# Side-chain choices for a minibinder against a diguanylate cyclase

This site poses a problem of mixed chemistry. Its largely helical surface sets aromatic and aliphatic side chains among acids and bases, so a binder has to cover the greasy parts without burying charges that lack a partner. The target is a diguanylate cyclase from Aliivibrio finisterrensis, possibly just one domain of it.

Target sequence: MASVVAGFGMAIPNIFSTALVNYKHQVGTAGASELRLPTGKSVYSADKRNVSSWLELVDVARCDALLQCGNRQAFAEDLAHYQKRYRDSKAEWNLGVFILDVNGLKAINDQYGHDLGDELIRTSSSHISALLSENGSLYRIGGDEFALLTKGMTRKECTLLAEQLHVSQESLKFFDKEGKAYDANYSIGWSCSDNADLFKMFTIADESMYQDKREYYLHL

The starting design is an 85-residue minibinder that meets the target mainly through its third and fourth helices.

Starting sequence: SVDEALRARGIDLEAAYERFEAAIPDADGAELFELIRELNSYVSGNLDDIVLEGVGEESRRLKEALFDFRERVARLIQARIDELQ

Predicted starting complex, target first:
């Protein structure tokens, strides 16, 4: 399955995203005169413009334009990376893949405009992020689609997270600029690493999400 | 008919099925990932359009047809995934 990762343009290697988080943290904690890039290259504070340009390029390549999360390319790269580690290490990791799809985004955009649709997406993203531990990473893989990658969580822990995501949305609301409330809702599917090939985990999660979506839309 | 009602809304499931069917046989893993995403976007968008026009028995039948369509395409994609493994 290496071709899935290789098909996404000028991709940064999967382990690079972990090092990038550490690098951004170092820059954000201030005072450091020397920083280590994932390539092993060191930069000094006098070279901050070169580092800033590199961070902007990586952000465009791996980050969502609207949200503080990974994009579709980052998800594919990170999943492939951790699938490889899981295969090589056998049961060292409990890898979980969740697929979430925000219901009704096109309807909101068409009726009320893209600003309210963006608010629905921000509210959903913030809600999902608030339920994650440090073991979960969030990605926006489409206009109304999110993926969640969990590492080091057991099947029982993944099941509890899925239940929390499903139940907690019952009271989730977002608001227009005038304070009018609208209901937010998403469909959820997930898969755990005991079925751990790259496409099987993704397709099981995607199929599970579509069963949840079918339930929602057919009962409207 | 359900097909006629969908076409009146600009939804041609036969044409969409043919487009997906044509793209799948030679798709690699990256292309299959994108095809799943394109399928999901297509279905979600049309579900929302149907809901905007109202809910009820006719609406339910149109949504069922979209889910049946998605299942047909998903089976083609799954068969291709199985070939690559």
């Amino acid at each position: 399955m290496a071709s899935v990762v290789a098909g996404f343009g000028m991709a940064i290697p999967n382990i690079f995203s972990t090092a990038l988080v550490n690098y951004k943290h170092q820059v954000g904690t201030a005072g450091a005169s020397e920083l280590r890039l994932p390539t092993g290259k060191s930069v000094y504070s006098a070279d901050k413009r070169n580092v800033s340009s590199w961070l902007e390029l990586v952000d465009v390549a791996r980050c969502d334009a609207l949200l503080q999360c990974g994009n579709r390319q980052a998800f594919a790269e990170d999943l492939a990376h951790y699938q490889k580690r899981y295969r090589d290490s056998k049961a060292e990791w409990n890898l979980g893949v969740f697929i979430l799809d925000v219901n009704g985004l096109k309807a909101i955009n068409d009726q009320y405009g893209h600003d309210l649709g963006d608010e629905l997406i921000r509210t959903s993203s913030s809600h999902i992020s608030a339920l994650l531990s440090e073991n979960g990473s969030l990605y926006r893989i489409g206009g109304d689609e999110f993926a969640l990658l969990t590492k080091g969580m057991t099947r029982k822990e993944c099941t509890l997270l899925a239940e929390q995501l499903h139940v907690s949305q019952e009271s989730l609301k977002f608001f227009d600029k005038e304070g009018k409330a609208y209901d937010a809702n998403y469909s959820i599917g997930w898969s755990c690493s005991d079925n751990a090939d790259l496409f099987k985990m993704f397709t099981i999660a995607d199929e599970s999400m579509y069963q949840d979506k079918r339930e929602y839309y057919l009962h409207l | 008919s359900v097909d006629e009602a969908l076409r009146a809304r600009g939804i041609d499931l036969e044409a969409a099925y043919e487009r997906f069917e044509a793209a799948i046989p030679d798709a690699d893993g990256a292309e299959l990932f994108e095809l799943i995403r394109e399928l999901n976007s297509y279905v979600s968008g049309n579900l929302d359009d149907i809901v905007l026009e109202g809910v009820g028995e006719e609406s339910r039948r149109l949504k069922e047809a979209l889910f049946d369509f998605r299942e047909r395409v998903a089976r083609l994609i799954q068969a291709r995934i199985d070939e690559l493994q």

Nothing here is measured: the structures are predictions, and every binding outcome is inferred from them. Each step makes several replacements in the parent, meaning the best design so far, so no single replacement can be assigned the result. Target residues are identified as such, and all others belong to the binder.

## Step 1: A30V + R37V + I81L

This combination is predicted to strengthen binding. R37, on helix 3, forms a salt bridge with target E145 and hydrogen-bonds to the backbone of target I141, but sits near the positive target R72. V37 trades those polar contacts for packing against target R72 and I141, plausibly relieving repulsion. V30 has no steady contact, and L81 on helix 4 keeps target T203 while leaving F199. Nearby, F33 gains target A76. This becomes the parent.

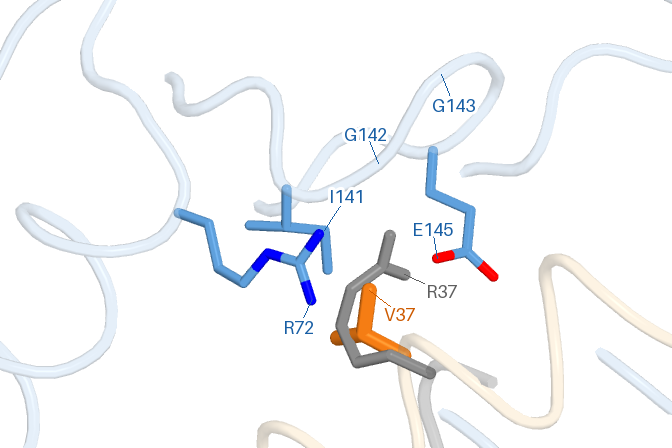
R37V beside target R72, I141 and E145, with the old side chain gray, the new one orange and target residues blue. These views use one predicted model apiece and draw its polar contacts as dashes; the text goes by what most predictions agree on, which may be fewer bonds.

## Step 2: G29E + E34S + V37D

Computed binding drops sharply, and the model cannot place the binder reliably. In the parent, G29 and E34 only graze target F199 and R72, respectively. V37D is a reasonable suspect, since it would put a carboxylate against the hydrophobic target I141 and near the acidic E145. The parent stays.

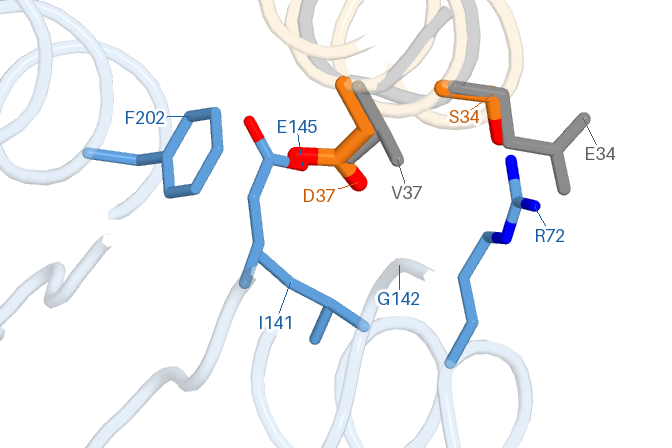
V37D and E34S laid onto the parent's pose, near target R72, I141 and E145.

## Step 3: V37F + F67Y

The pair is far inferior by the score, with no dependable docking arrangement. F67, on helix 4, lies against target Y210, K213, R214, Y217 and L218. Tyrosine adds a hydroxyl that may find no partner there, while phenylalanine may be too bulky for the space V37 fills. Neither is kept.

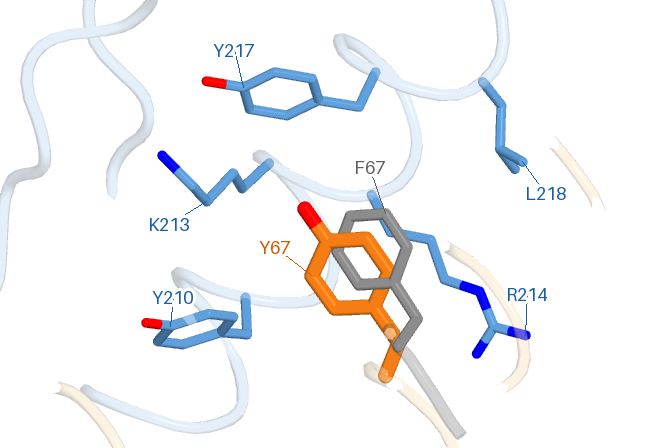
F67Y among target Y210, K213, R214, Y217 and L218.

## Step 4: K63R + R70N

These replacements underperform badly in silico, leaving the binder's position uncertain. In the parent's helix 4, K63 rests on target Y217 and hydrogen-bonds to its backbone, while R70 pairs with target D206 and E207 and lies on Y210. Asparagine may be too short to reach those partners, and arginine may not reproduce the lysine's geometry. Both are dropped.

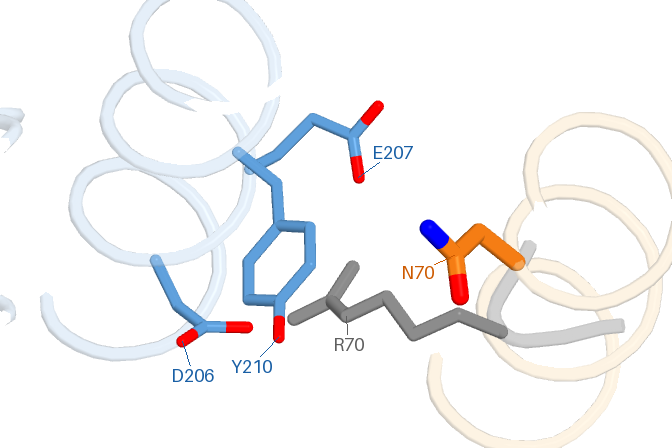
R70N laid onto the parent's pose, facing target D206, E207 and Y210.

## Step 5: L47H + K63M

Computed binding goes down. Both new side chains still touch target Y217, but methionine cannot donate the hydrogen bond that K63 makes, and histidine is a more polar cover for the ring than leucine. D48 also loses hydrogen bonds to the backbone of target L105 and A107. Gains elsewhere, including I36 against target T203, apparently do not compensate, and the parent stands.

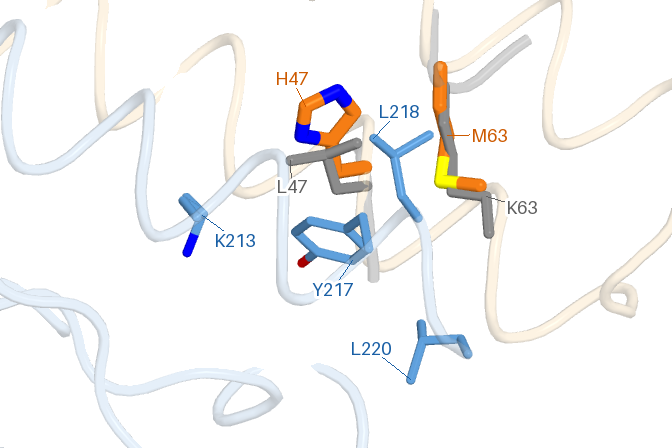
K63M and L47H around target Y217, with K213, L218 and L220.

## Step 6: N40K + D48Y + F67W

This set is computed to be highly unfavorable and yields no trustworthy complex. The parent's D48, on helix 3, hydrogen-bonds to the backbone of target L105, K106 and A107 and to target Y217. A carboxylate suits a run of backbone NH groups in a way tyrosine cannot copy. N40K also alters the partner of target E145 and D206, and tryptophan may overfill the F67 site. The set is discarded.

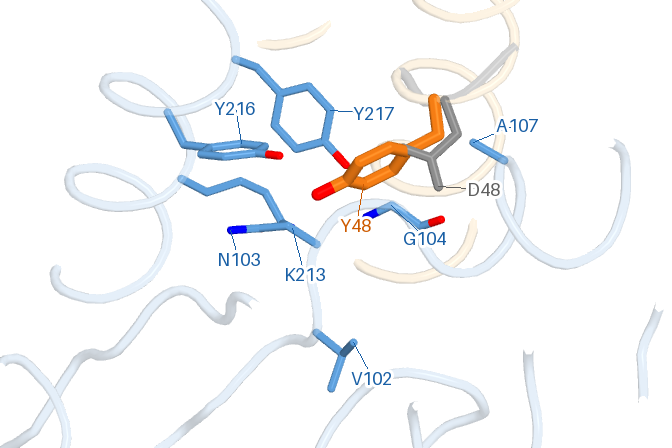
D48Y laid onto the parent's pose, near target G104, A107 and Y217.

## Step 7: V30M + S44E + V51L

The variant is predicted to weaken binding greatly. M30 reaches target A76, and L51 keeps the valine's contacts with target Y217 and L220. Where S44 only brushes the surface, E44 packs against target Y210 and K213 and hydrogen-bonds to Y210, but brings its charge near target D101 and D144. That repulsion, along with D48 losing its bond to the target A107 backbone, may outweigh the added contact. The parent is unchanged.

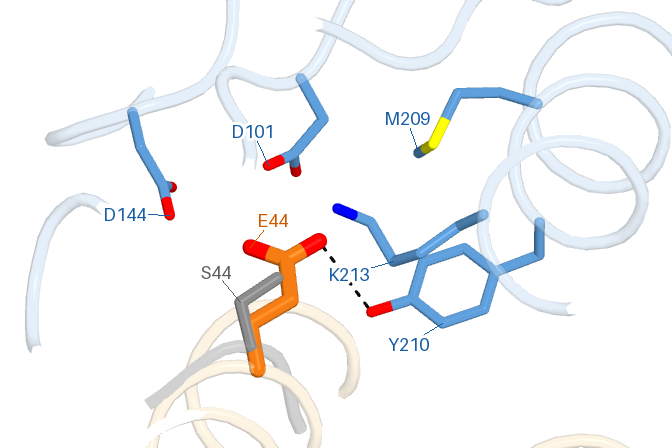
S44E near target D101, D144, Y210 and K213.

## Step 8: I36T + Q85I

This pair outperforms the parent in silico. T36, on helix 3, keeps the isoleucine's contacts with target F202 and D206, and its methyl and hydroxyl may suit that boundary between ring and acid. At the C terminus, Q85 hydrogen-bonds to target D197 and touches K200, whereas I85 simply rests against D197. The contacts do not clearly explain the gain. Both replacements carry forward.

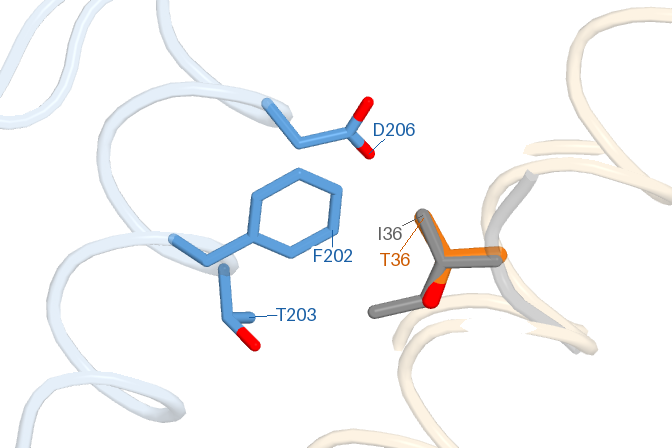
I36T next to target F202, T203 and D206.

## Step 9: G29W + S44L + D48K

By the score this variant is far inferior, and no convincing binding mode emerges. Lysine at 48 reverses the charge facing the target's 105–107 backbone and would sit near target K106. Leucine at 44 would bring hydrocarbon toward target D101 and D144, and tryptophan adds considerable bulk near target F199. None is retained.

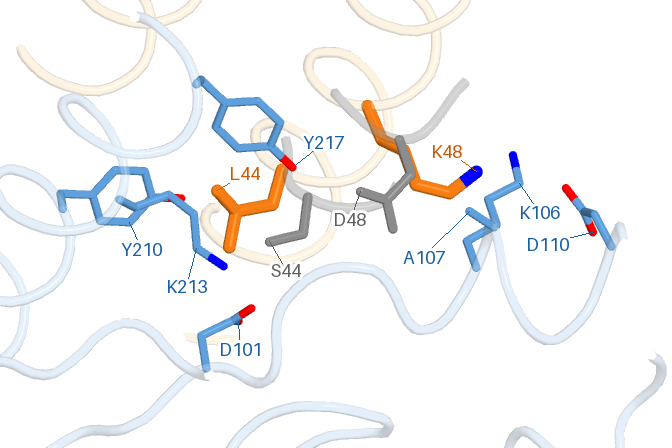
D48K and S44L, with target D101, K106, A107, Y210 and Y217.

## Step 10: V37H + D49E + F67H

Computed binding falls steeply. H37 touches target R72 and hydrogen-bonds to the I141 backbone, but loses the valine's packing on that isoleucine. E49 preserves the salt bridge to target K106. H67 hydrogen-bonds to target Y210 yet no longer covers K213 or Y217, and D48 loses contacts with target G104 and L105. The new hydrogen bonds seem a poor trade for the lost packing, and the parent remains.

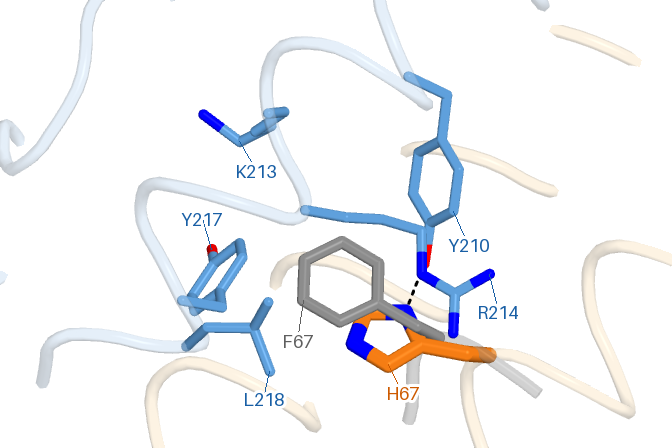
F67H among target Y210, K213, R214 and Y217.

## Step 11: E34K + D48H + V51F

Together these are computed to be very unfavorable. H48 only touches target K106, with none of the aspartate's hydrogen bonds. F51 keeps target L220 but leaves Y217, as does the packing from K63. K34 comes away from target R72, as might be expected of two positive side chains. The loosening around target Y217 and the 105–107 backbone probably matters, and the changes are set aside.

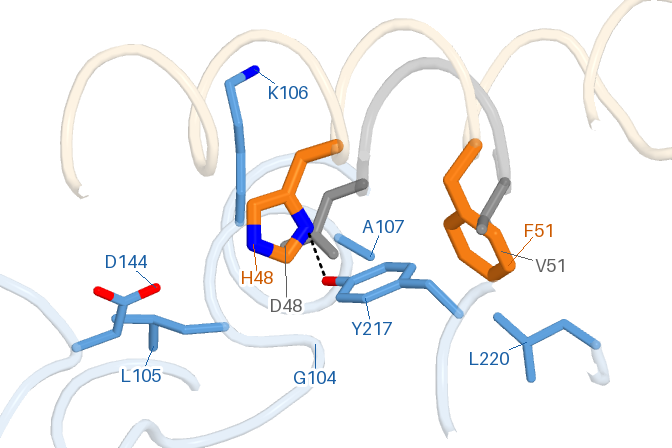
D48H and V51F beside target K106, A107, Y217 and L220.

## Step 12: D48H + L52Q + F67H

The variant badly underperforms in silico and has no well-defined placement. It removes the D48 carboxylate and the F67 phenyl ring together, and both histidines lose contacts when modelled in the preceding steps. Glutamine also replaces the nonpolar cover that L52 gives target A107. The parent is kept.

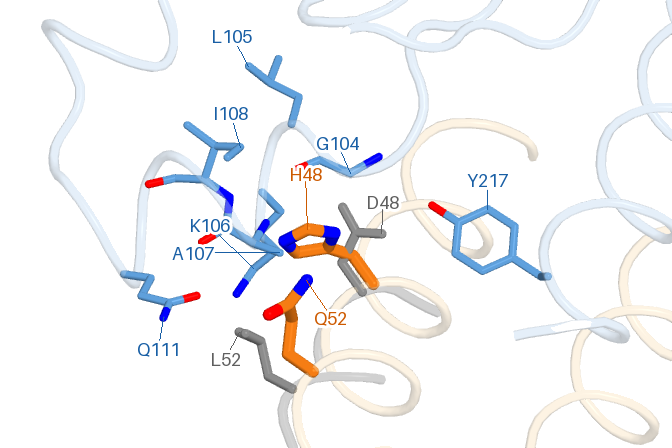
D48H and L52Q laid onto the parent's pose, near target K106, A107 and Q111.

## Step 13: D48V + K63R + F67P

A large weakening of binding is predicted, with the docking left unresolved. Valine has no side-chain acceptor for the target backbone that D48 engages. Proline removes the ring at 67 and probably distorts helix 4, one turn from the altered K63 contact with target Y217. Nothing carries forward.

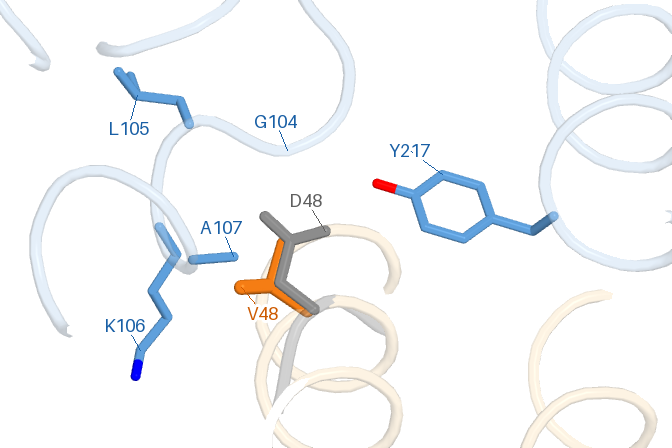
D48V laid onto the parent's pose, beside target G104 to A107 and Y217.

## Step 14: D49W + E64K + D82N

This design is inferior by the score. W49 gives up the salt bridge to target K106 and finds no stable contact. K64 loses the glutamate's packing on target L218 and brings positive charge near target R214. N82 reduces a salt bridge with target K200 to a hydrogen bond. All three plausibly worsen the match to the target's basic residues, so the parent holds.

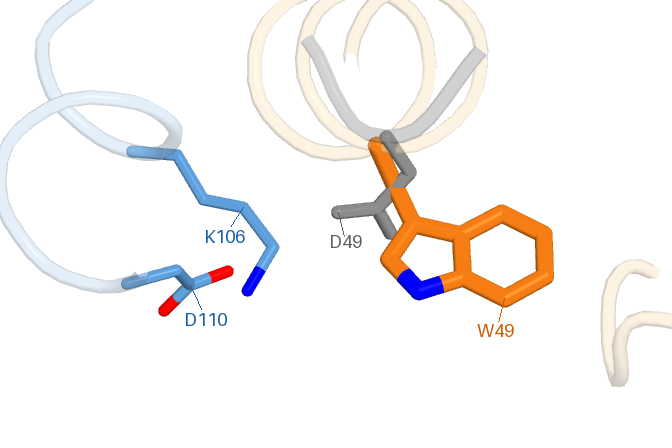
D49W near target K106 and D110.

## Step 15: G29A + L47Q

Computed binding goes down substantially. A29 skims target F199 much as glycine does. Q47, however, loses the leucine's contact with target Y217, while N40 and V43 stop packing against target Y210 and D48 loses its bond to the target L105 backbone. L47 may therefore help seat this whole stretch of helix 3. The pair is dropped.

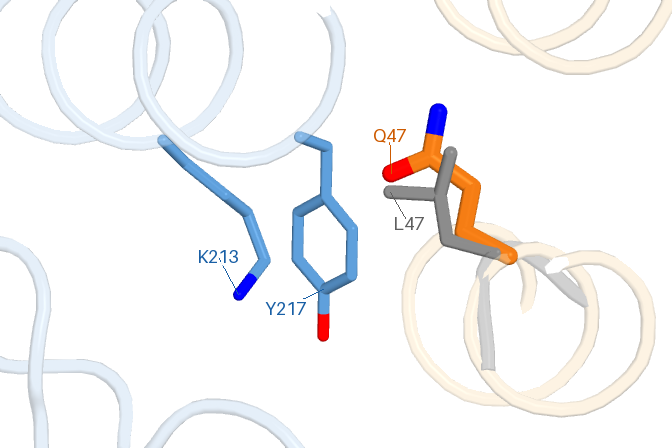
L47Q beside target K213 and Y217.

## Step 16: V37K + V55Y + D82E

These replacements are computed to be strongly unfavorable. K37 packs against target R72 and I141 and hydrogen-bonds to the I141 backbone, but restores positive charge beside R72. The loop residue Y55 keeps target L220, and E82 keeps its salt bridge to target K200. Repulsion at 37 is the clearest liability, though the contacts hardly explain so large a drop. The parent stays.

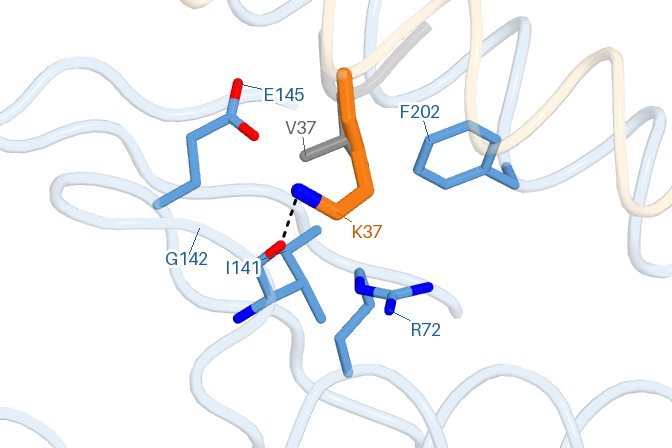
V37K near target R72, I141 and E145.

## Step 17: F33L + D48N + D49K

The set is predicted to weaken binding severely, and the binder moves to a different pose. In the parent, F33 nestles among target R72, F75, A76, I141, F199 and F202. L33 instead meets target F16 and W54, N48 goes to target L67, C69 and S129, and K49 has no lasting partner. Shrinking the aromatic side chain while removing both acids near target K106 may leave too little to hold the original site. The set is not kept.

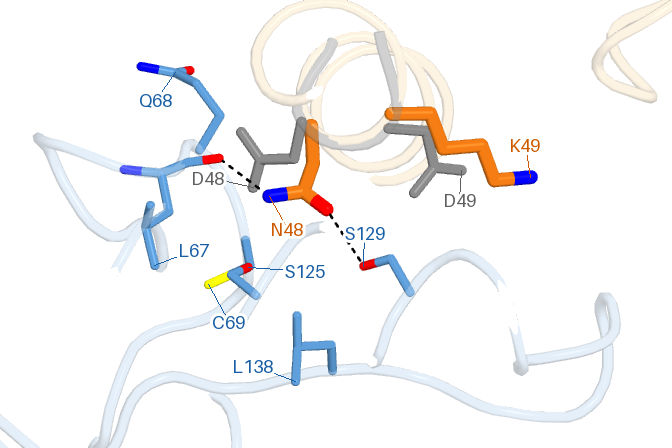
D48N and D49K near target L67, C69 and S129, with the parent binder laid onto the new pose.

## Step 18: E34D + N40D + R70H

This variant is superior by the score. D34 adds a salt bridge and a backbone hydrogen bond to the existing contact with target R72. H70 replaces a salt bridge to target D206 with a hydrogen bond and stays on target Y210, while S44 gains a bond to target D144. D40 keeps its contacts with target Y210 but loses the asparagine's hydrogen bonds to target E145 and D206, and puts its charge near those acids and D101. That looks costly, so the gain may come from the other changes. All three are kept.

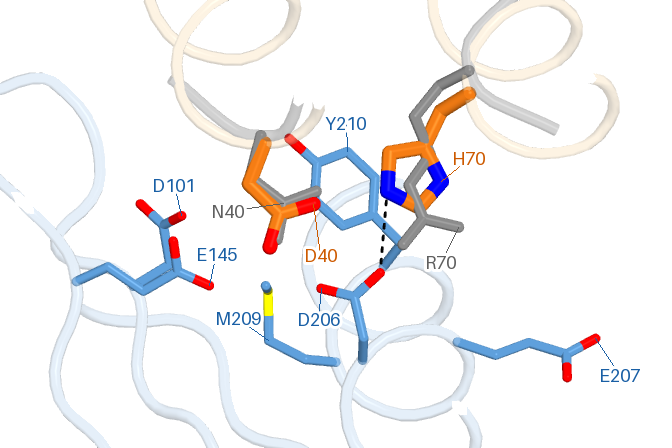
N40D and R70H near target D101, E145, D206 and Y210.

## The resulting design

The step 18 design is the best overall. It carries A30V + E34D + I36T + R37V + N40D + R70H + I81L + Q85I, is far superior to the start by the score, and has a confidently predicted interface.

Final sequence: SVDEALRARGIDLEAAYERFEAAIPDADGVELFDLTVELDSYVSGNLDDIVLEGVGEESRRLKEALFDFHERVARLIQARLDELI

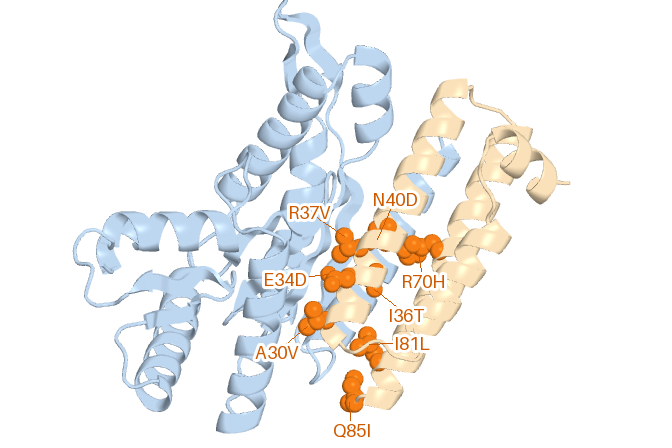
The final complex, with the target pale blue, the binder pale orange and side chains that differ from the start as orange spheres.

## What this target wants from a binder

The predictions favor an aromatic residue, F33, in the patch around target F75, F199 and F202, and another, F67, across target Y210, K213, R214 and Y217. They also favor aspartate at 48, hydrogen-bonded to the target's 105–107 backbone and Y217. Every variant altering one of these positions fares much worse in silico, though always alongside other replacements.

Around them, the models prefer a small hydrophobic residue at 37 against target I141, aliphatic L47 and V51 on target Y217, and K63 reaching that tyrosine's backbone. Acids at 34, 49 and 82 match target R72, K106 and K200. Threonine at 36 and histidine at 70 suit the edge near target D206. D40 belongs to the best design, but its own benefit is unestablished.

The predictions argue against positive charge beside target R72 or R214, glutamate at 44 near target D101 and D144, and polar replacements at 37, 47 or 67. An extra hydrogen bond is no reason by itself to expect stronger binding, especially if it costs packing or disturbs D48.